# Reading the interface between a minibinder and a methyltransferase domain

The surface this binder covers is largely helical, with exposed hydrophobic side chains, a few accessible backbone groups and charged residues around the rim. It belongs to a methyltransferase domain-containing protein from Actinomycetes, and the minibinder has 93 residues. Nothing here is measured in a lab: every structure and outcome is a computed prediction.

Target: MPTPLPPPPDQPHQPQAHQPHQARLIAESFGTDAERYDRARLRYPDALVSRITESVPGPPEPDILDVGCGTGIAARQFLAAGGRVLGVEPDARMAELARRLGVDVDVARFEEWDPAGREFDAVVAGTAWHWIDPVAGAAKAARVLRPGGRLAPFWHVFQLPPRLAQAVADLCERVLPDAPFDFRSALTRPALATSQTLFDKAADGIRKAGGFGEPEQWRYDWEHTYTRDEFDQMPTQGAFTRVPPDRLAQVLEGVGAAVDAMGGTFTMPYTTVAVTATRNGASGTGP

Starting binder: MLDLTLPDDQGLLAIIEVKRPGKDPMLLIHLAIVKTGEQGEAAIEEMVRPLYKLNPDADIRVMARPVRLNPDDPFDFMPLPGDPTVVPVKKPR

Predicted structure:
Amino acid sequence: MPTPLPPPPDQPHQPQAHQPHQARLIAESFGTDAERYDRARLRYPDALVSRITESVPGPPEPDILDVGCGTGIAARQFLAAGGRVLGVEPDARMAELARRLGVDVDVARFEEWDPAGREFDAVVAGTAWHWIDPVAGAAKAARVLRPGGRLAPFWHVFQLPPRLAQAVADLCERVLPDAPFDFRSALTRPALATSQTLFDKAADGIRKAGGFGEPEQWRYDWEHTYTRDEFDQMPTQGAFTRVPPDRLAQVLEGVGAAVDAMGGTFTMPYTTVAVTATRNGASGTGP
Amino acid sequence: MLDLTLPDDQGLLAIIEVKRPGKDPMLLIHLAIVKTGEQGEAAIEEMVRPLYKLNPDADIRVMARPVRLNPDDPFDFMPLPGDPTVVPVKKPR
């Protein structure tokens, strides 16, 4: 029997455990068909991108820093919205792909990145901010933002449809009986509610760093339809990363069969949540 | 061969590309909690063997790299700097 996984912590699992964009971005650096993978990638809501770019004072082409930009999904949406974008990405292969797709990128971890005197109207992070110390990251964002500028990390949160969640839970309980993880609870719990810990950590980091107004949440609901052959695009693949090697093929076949039983497709509801705050003015009025 | 020794806060991420004839490649990920690259390669071979059985006409390519683990979420990880390594895999007869 494979070694059991440790019990999960109190924190929400779905946004962190289902970070398929990072793993898939790494995988795409492996292959030579970058544009095809990129076209299949989930985008962020246009309304979110517009609201961020319209929320900042200053010139018609805001300066935008995309922290943890990966291959530049969010960065390219901000470019299309009229921004001037710089990405910061520690993985050189993801950065190279982003550059080929038109994004300027500094290869660095955000914590160690040298702004070199550059300042920004917005600091954004698509599905990346949870890897950064929330206080130190917010403090660094405040130092590079112009007064009135905006910090806006954001994430996708998804919920498996109940029929699929039940079928996959049944499968996992049969195939992985010794796993220390409660698959049924994880797959059926309300994702948005359990993700509040993630959002609260980001908001608390902003408050503790100082230099910002009160953080708020912006929410955008949307959906995406998947086919059986699009399994590798589903965010739930992240939950299977720790499946014992001798069980992985069995699990993948079972998930495919569950999708087939639903007619070969299913629709995934998503909510994109931004935790965002405005950099305080430089007027010297203090808190 | 992966010539690695992994500290306790790291694991080995395997990225598996399964290319079936006439279909777009499927990208799968697997996180192996191992102490050495050699142990990681063994885990990868055990995983790839059944994938070939299920997909006998596929080409399978594997890349591996170390990642940082999240001690608070066993399904979360972050890539570390450095180039990934292609892991040779042999199609069974």

At the start, the binder's second strand runs along target Q237 and T241, its first helix lies against target P245 and A249, and other segments cover target I26, F30 and W131. Each round edits the template, meaning the best design so far.

## Round 1: L27N, I33V, E46D and L51R

Could these four edits give the binder a tighter hold on the target? No, the predicted hold is looser, and the template stays.

In the template, binder L27 rests on target A27 and Y37, and binder I33 on target R242. On the binder's helix, E46 grazes target P245, while L51 grazes target A249 and L252. The variant cannot be placed reliably, so its contacts are unknown. Making two leucines polar may cost hydrophobic packing, but no single edit can be blamed.

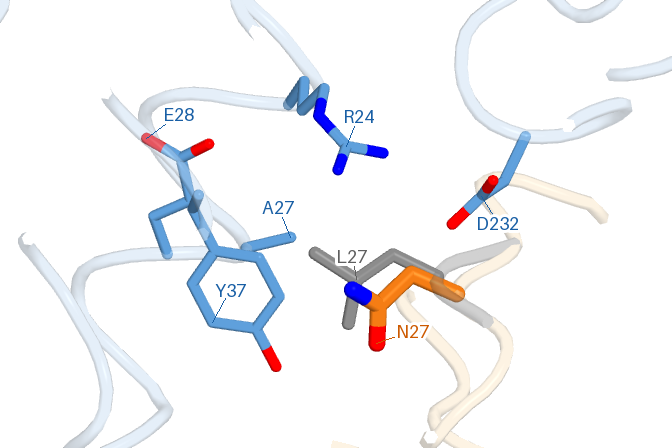
L27N laid onto the template's pose near target A27, Y37 and D232, with the old side chain gray, the new one orange and target residues blue. These views use one predicted model apiece and draw its polar contacts as dashes; the discussion ignores those that don't recur across predictions.

## Round 2: N55Y

If the N55Y variant were made, would it lose grip on the target? No, its grip is predicted to tighten greatly, and it becomes the template.

Binder N55 sits in a loop with no lasting target contact, whereas tyrosine just reaches target L252. Elsewhere, binder R65 loses its salt bridge to target D91. A large ring may cover surface that asparagine cannot, though so light a contact does not explain so large a gain.

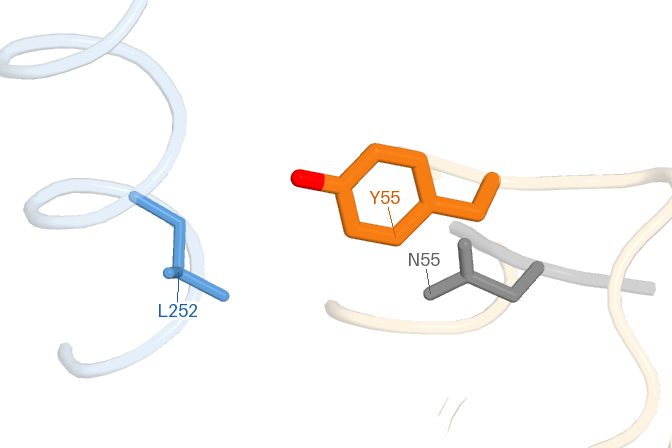
N55Y beside target L252.

## Round 3: I15R, I29N and R65Q

Would this variant be a stronger or a weaker candidate for binding? Neither; it is predicted to be about equivalent, so the template stands.

The binder adopts a different pose. Its strand residue 15 trades target I26, S29 and F30 for T32. Binder I29 lies against target I26, Q237 and T241, while N29 hydrogen-bonds to the backbone of target T236. Binder Q65 gives up target L25 but removes a positive charge near target R93. Losses and gains may cancel.

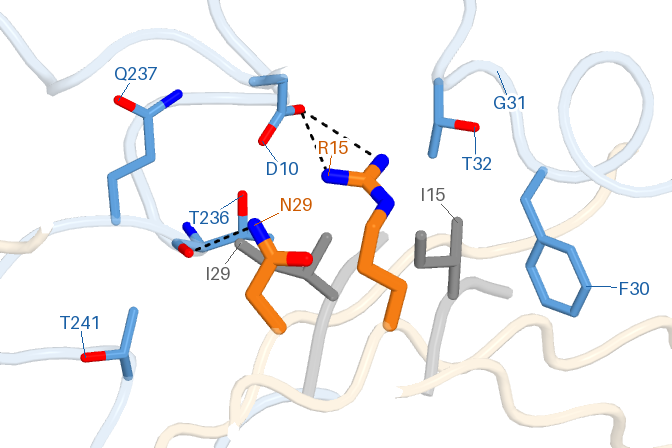
I29N and I15R with target F30, T32, T236 and Q237.

## Round 4: I29N

Does I29N alone compromise binding relative to the template? No, its predicted binding roughly matches, and the template is unchanged.

Asparagine on the second strand again exchanges hydrophobic packing for a hydrogen bond to the backbone of target T236. As the pose shifts, binder R20 switches its salt bridge from target D229 to E253, and binder M26 moves from target D232 to A249. Binder I16 gains target P245, while binder K23 loses target D229. The two arrangements appear similarly acceptable.

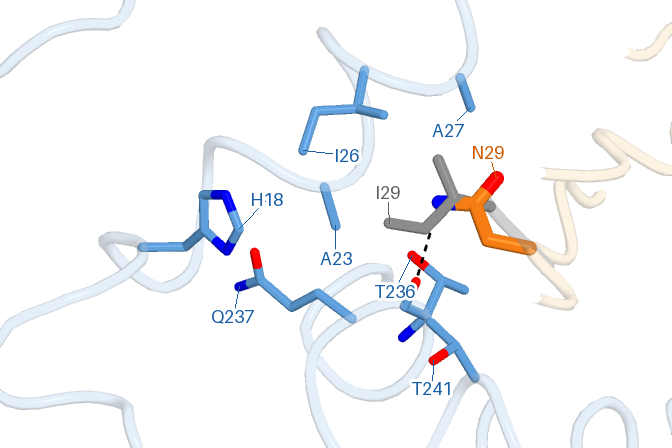
I29N among target I26, T236, Q237 and T241.

## Round 5: I29N, I33W, M47A and N70H

How is binding affected by these four edits? Positively, in the prediction, and all four enter the template.

Binder N29 bonds to target T236 as before, with a similar shift in pose. In the binder's loops, W33 keeps target R242 and adds L5 and P6, while H70 turns a faint contact with target W131 into packing on H130 and W131, plus a hydrogen bond to the H130 backbone. The smaller A47 on the binder's helix keeps target P245 but loses L248.

Since I29N alone changes little, the gain probably needs at least one of its companions. The broad rings at binder positions 33 and 70 are plausible contributors, but neither is isolated here.

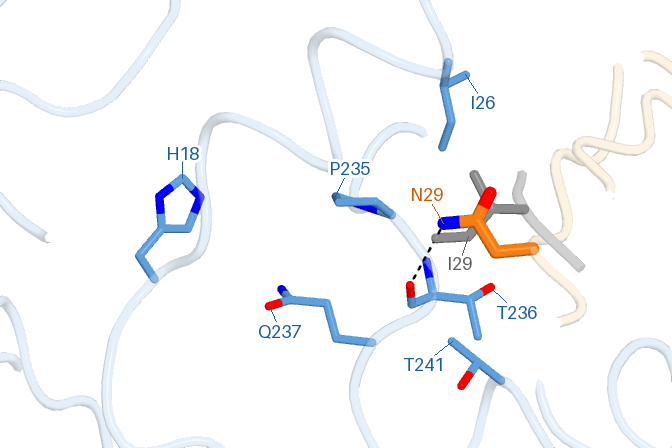
I29N with target I26, P235, T236 and Q237.

## Round 6: L51H

Could L51H give the binder a tighter hold? No, the predicted hold is far looser, and the template keeps leucine.

Binder L51 now sits against target P245 and D246, and with histidine there is no dependable pose. A rigid, polar ring probably fits poorly where the two helices meet. This agrees with round 1, where arginine at this position is among the edits that lower predicted binding.

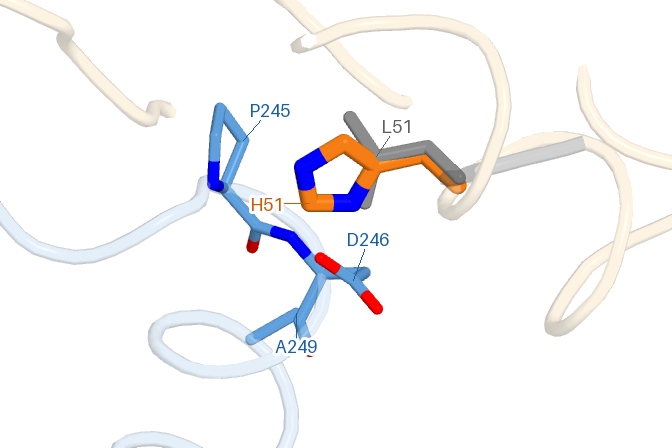
L51H laid onto the template's pose near target P245, D246 and A249.

## Round 7: L27E

Would the L27E variant lose grip on the target? No, its predicted grip stays about the same, and the edit is not kept.

On the second strand, binder L27 contacts target I26, whereas glutamate only brushes target I26, Q233, T236 and L252. Binder M26 gains target L252, while binder P74, F75 and P79 lose contacts near the target's N-terminus. Tolerance of a charge suggests that position 27 is not tightly buried in this pose.

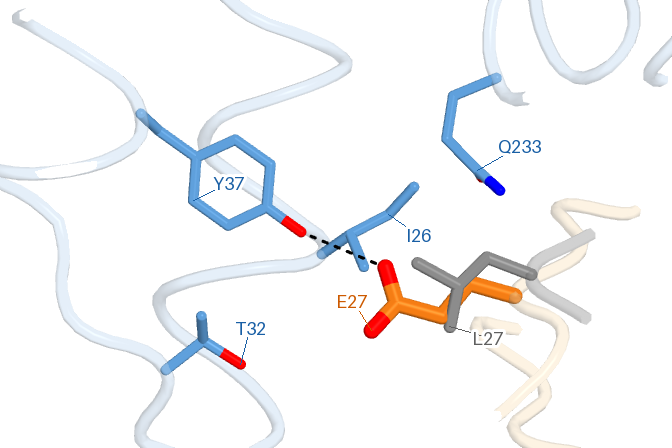
L27E with target I26, T32, Y37 and Q233.

## Round 8: M26Q, A32I and W33P

Would these edits make a stronger or a weaker candidate? Neither; the modelled binding seems equivalent, and the template stays.

Binder M26 lies on target A249 and E253, while glutamine only skims A249 and L252. Farther along the binder's strand, neither A32 nor I32 makes a lasting contact. Binder P33 loses the tryptophan's packing on target L5, P6 and R242. Other contacts rearrange too, including a new hydrogen bond from binder D76 to target Q22, so the lost packing may be minor or compensated.

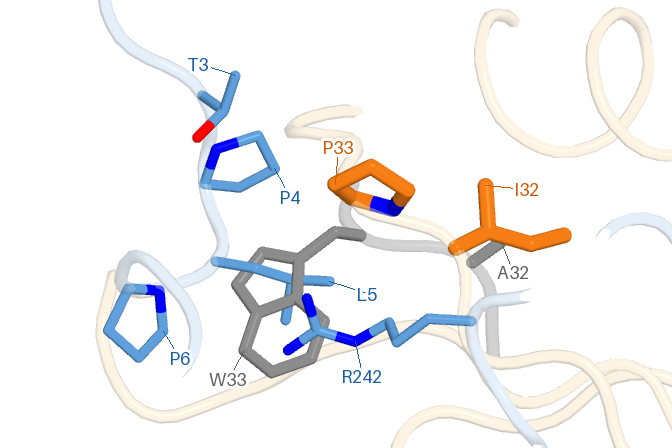
W33P and A32I with target L5, P6 and R242.

## Round 9: E17A, H30S and M78I

Do these edits compromise binding relative to the template? Yes, predicted binding suffers greatly, and none is carried forward.

Binder H30 hydrogen-bonds to the backbones of target T241 and V243; the shorter serine keeps the V243 bond and the contact with target P245, but loses T241. On the binder's fourth strand, I78 loses methionine's contact with target W131. On its first strand, A17 still touches target F30 and adds I26.

The pose also changes. The losses at binder positions 30 and 78 are reasonable suspects, although this round cannot separate the three edits.

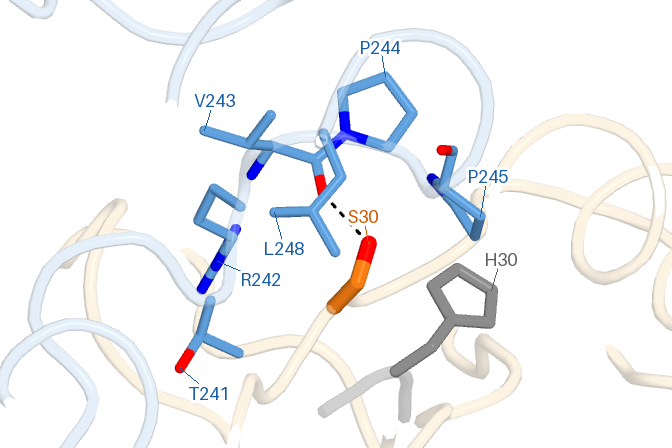
H30S beside target T241, V243 and P245.

## Round 10: I15M, D24K and R65H

How do these three edits affect binding? Positively, by the prediction, and this variant becomes the template.

Binder D24 places a negative loop charge near target D229, and lysine turns that repulsion into a salt bridge. Binder H65 keeps target L25 and removes arginine's positive charge near target R93, at the cost of a salt bridge to target E28. Binder M15 retains target L25, I26 and F30 but loses S29. Better charge matching is a likely explanation, though no edit is tested alone.

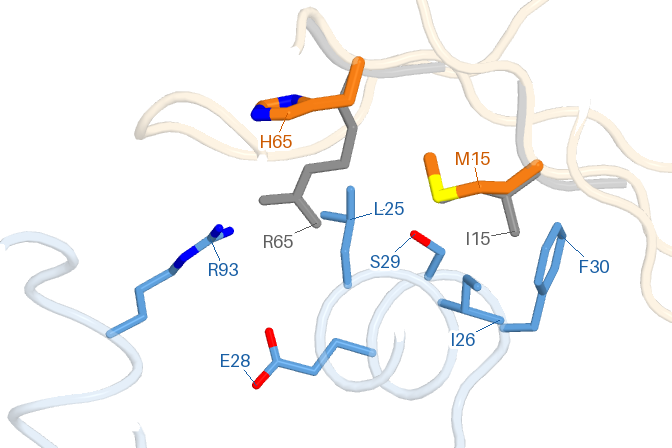
I15M and R65H with target L25, I26, E28, F30 and R93.

## Round 11: L27V

Could L27V tighten the binder's hold? No, the predicted hold stays similar, and leucine remains.

In this template, binder L27 makes only glancing contacts. Valine, whose branched side chain suits a strand, settles against target I26 and F30, but binder N29 loses its contact with target I26. Packing seems to be redistributed with little net gain.

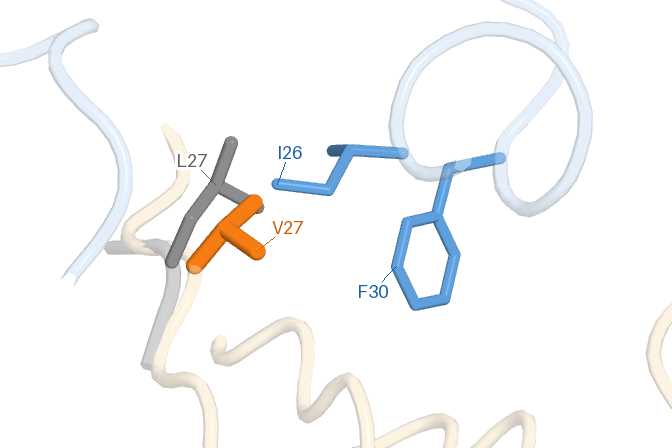
L27V beside target I26 and F30.

## Round 12: E17L, Y55F and R61K

If this variant were made, would it lose grip? No, its grip is expected to stay much the same, and the template is retained.

Binder L17 contacts target F30 as glutamate does, while K61 on the binder's third strand touches that ring less than arginine does. Binder F55 keeps the tyrosine's packing on target A249 and E253 but cannot hydrogen-bond to E253. This suggests that the ring matters more than its hydroxyl, unless the other edits mask a loss.

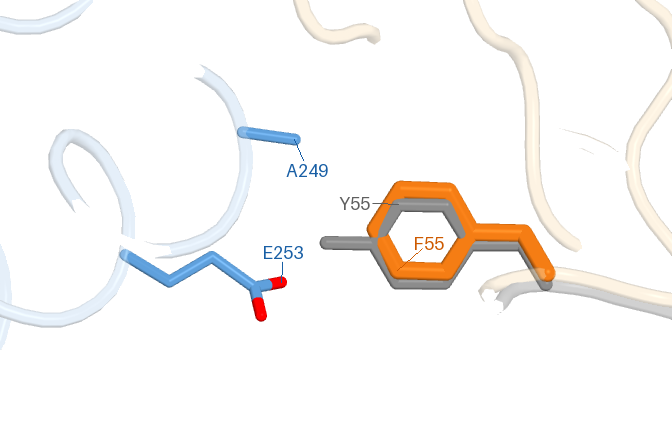
Y55F beside target A249 and E253.

## Round 13: W33V

Would W33V make a stronger or a weaker candidate? Neither; it appears equivalent in the prediction, and the template keeps tryptophan.

Binder W33 lies against target P6, P9 and R242, whereas valine only grazes target T3 and R242. Together with the proline in round 8, this implies that the large ring contributes little despite its contacts.

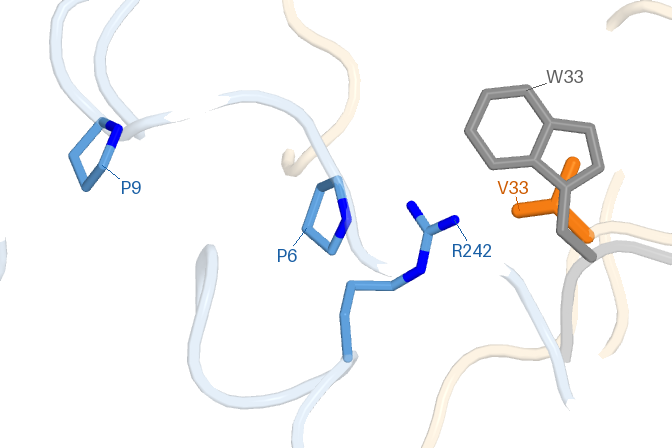
W33V with target P6, P9 and R242.

## Round 14: R61H

Does R61H compromise binding? No, it is computed to be about level with the template, which stays.

Binder R61 lays its long side chain against target F30, which histidine hardly reaches. Binder M15 gains target S29, while binder P74 and P84 lose target P9 and L25, respectively. Other binder residues also cover target F30, which may explain why both histidine and lysine are tolerated.

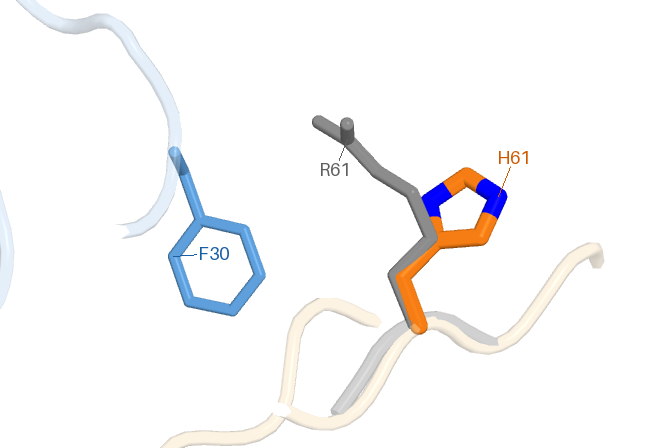
R61H beside target F30.

## Round 15: Q39S

How is binding affected by Q39S? Hardly at all in the prediction, so the template is unchanged.

Q39 on the binder's helix touches target T3, and the shorter serine has no lasting partner. Binder W33 also loses target P6. These contacts with the target's N-terminal loop appear dispensable.

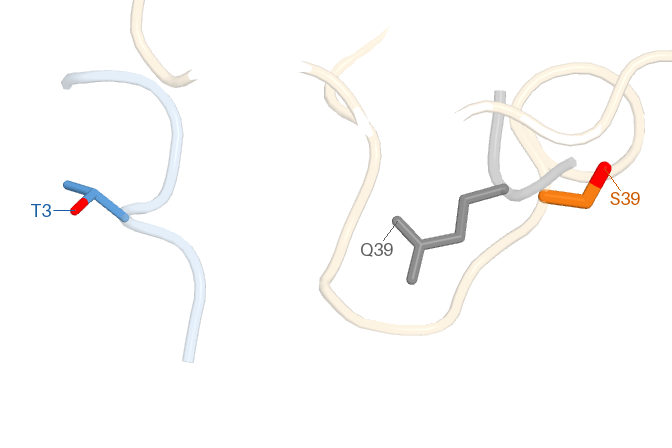
Q39S near target T3.

## The resulting design

The best design overall comes from round 10 and is predicted to bind far better than the start. It carries I15M, D24K, I29N, I33W, M47A, N55Y, R65H and N70H.

Final binder: MLDLTLPDDQGLLAMIEVKRPGKKPMLLNHLAWVKTGEQGEAAIEEAVRPLYKLYPDADIRVMAHPVRLHPDDPFDFMPLPGDPTVVPVKKPR

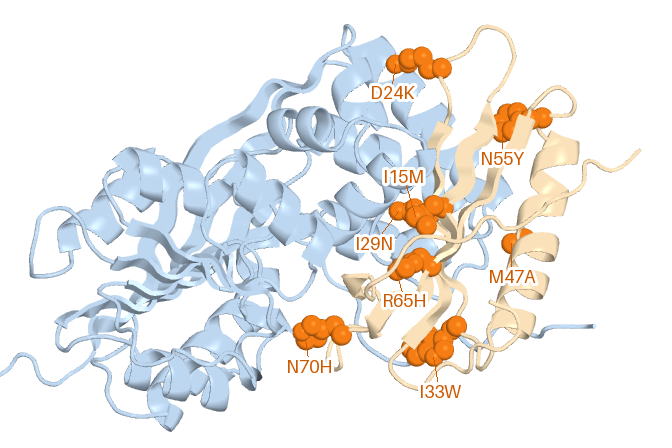
The whole final complex, with the target pale blue, the binder pale orange and side chains that differ from the start as orange spheres.

## What this target wants from a binder

The clearest preferences lie along the target helix from P245 to E253. There the predictions favor leucine at binder position 51 and an aromatic ring at 55, both supported by single edits.

Evidence from combined edits is less certain. It favors binder H30 reaching the backbone of target T241 and V243, and binder H70 and M78 against target W131. It also favors a positive binder residue 24 near target D229, and histidine over arginine at binder position 65, near target R93.

Binder positions 27, 33, 39 and 61 tolerate substitutions in the later templates, so extra contacts there need not improve predicted binding. The predictions argue against polar or charged replacements for binder L51, against trimming binder E17, H30 and M78 together, and, more tentatively, against like charges facing each other across the interface.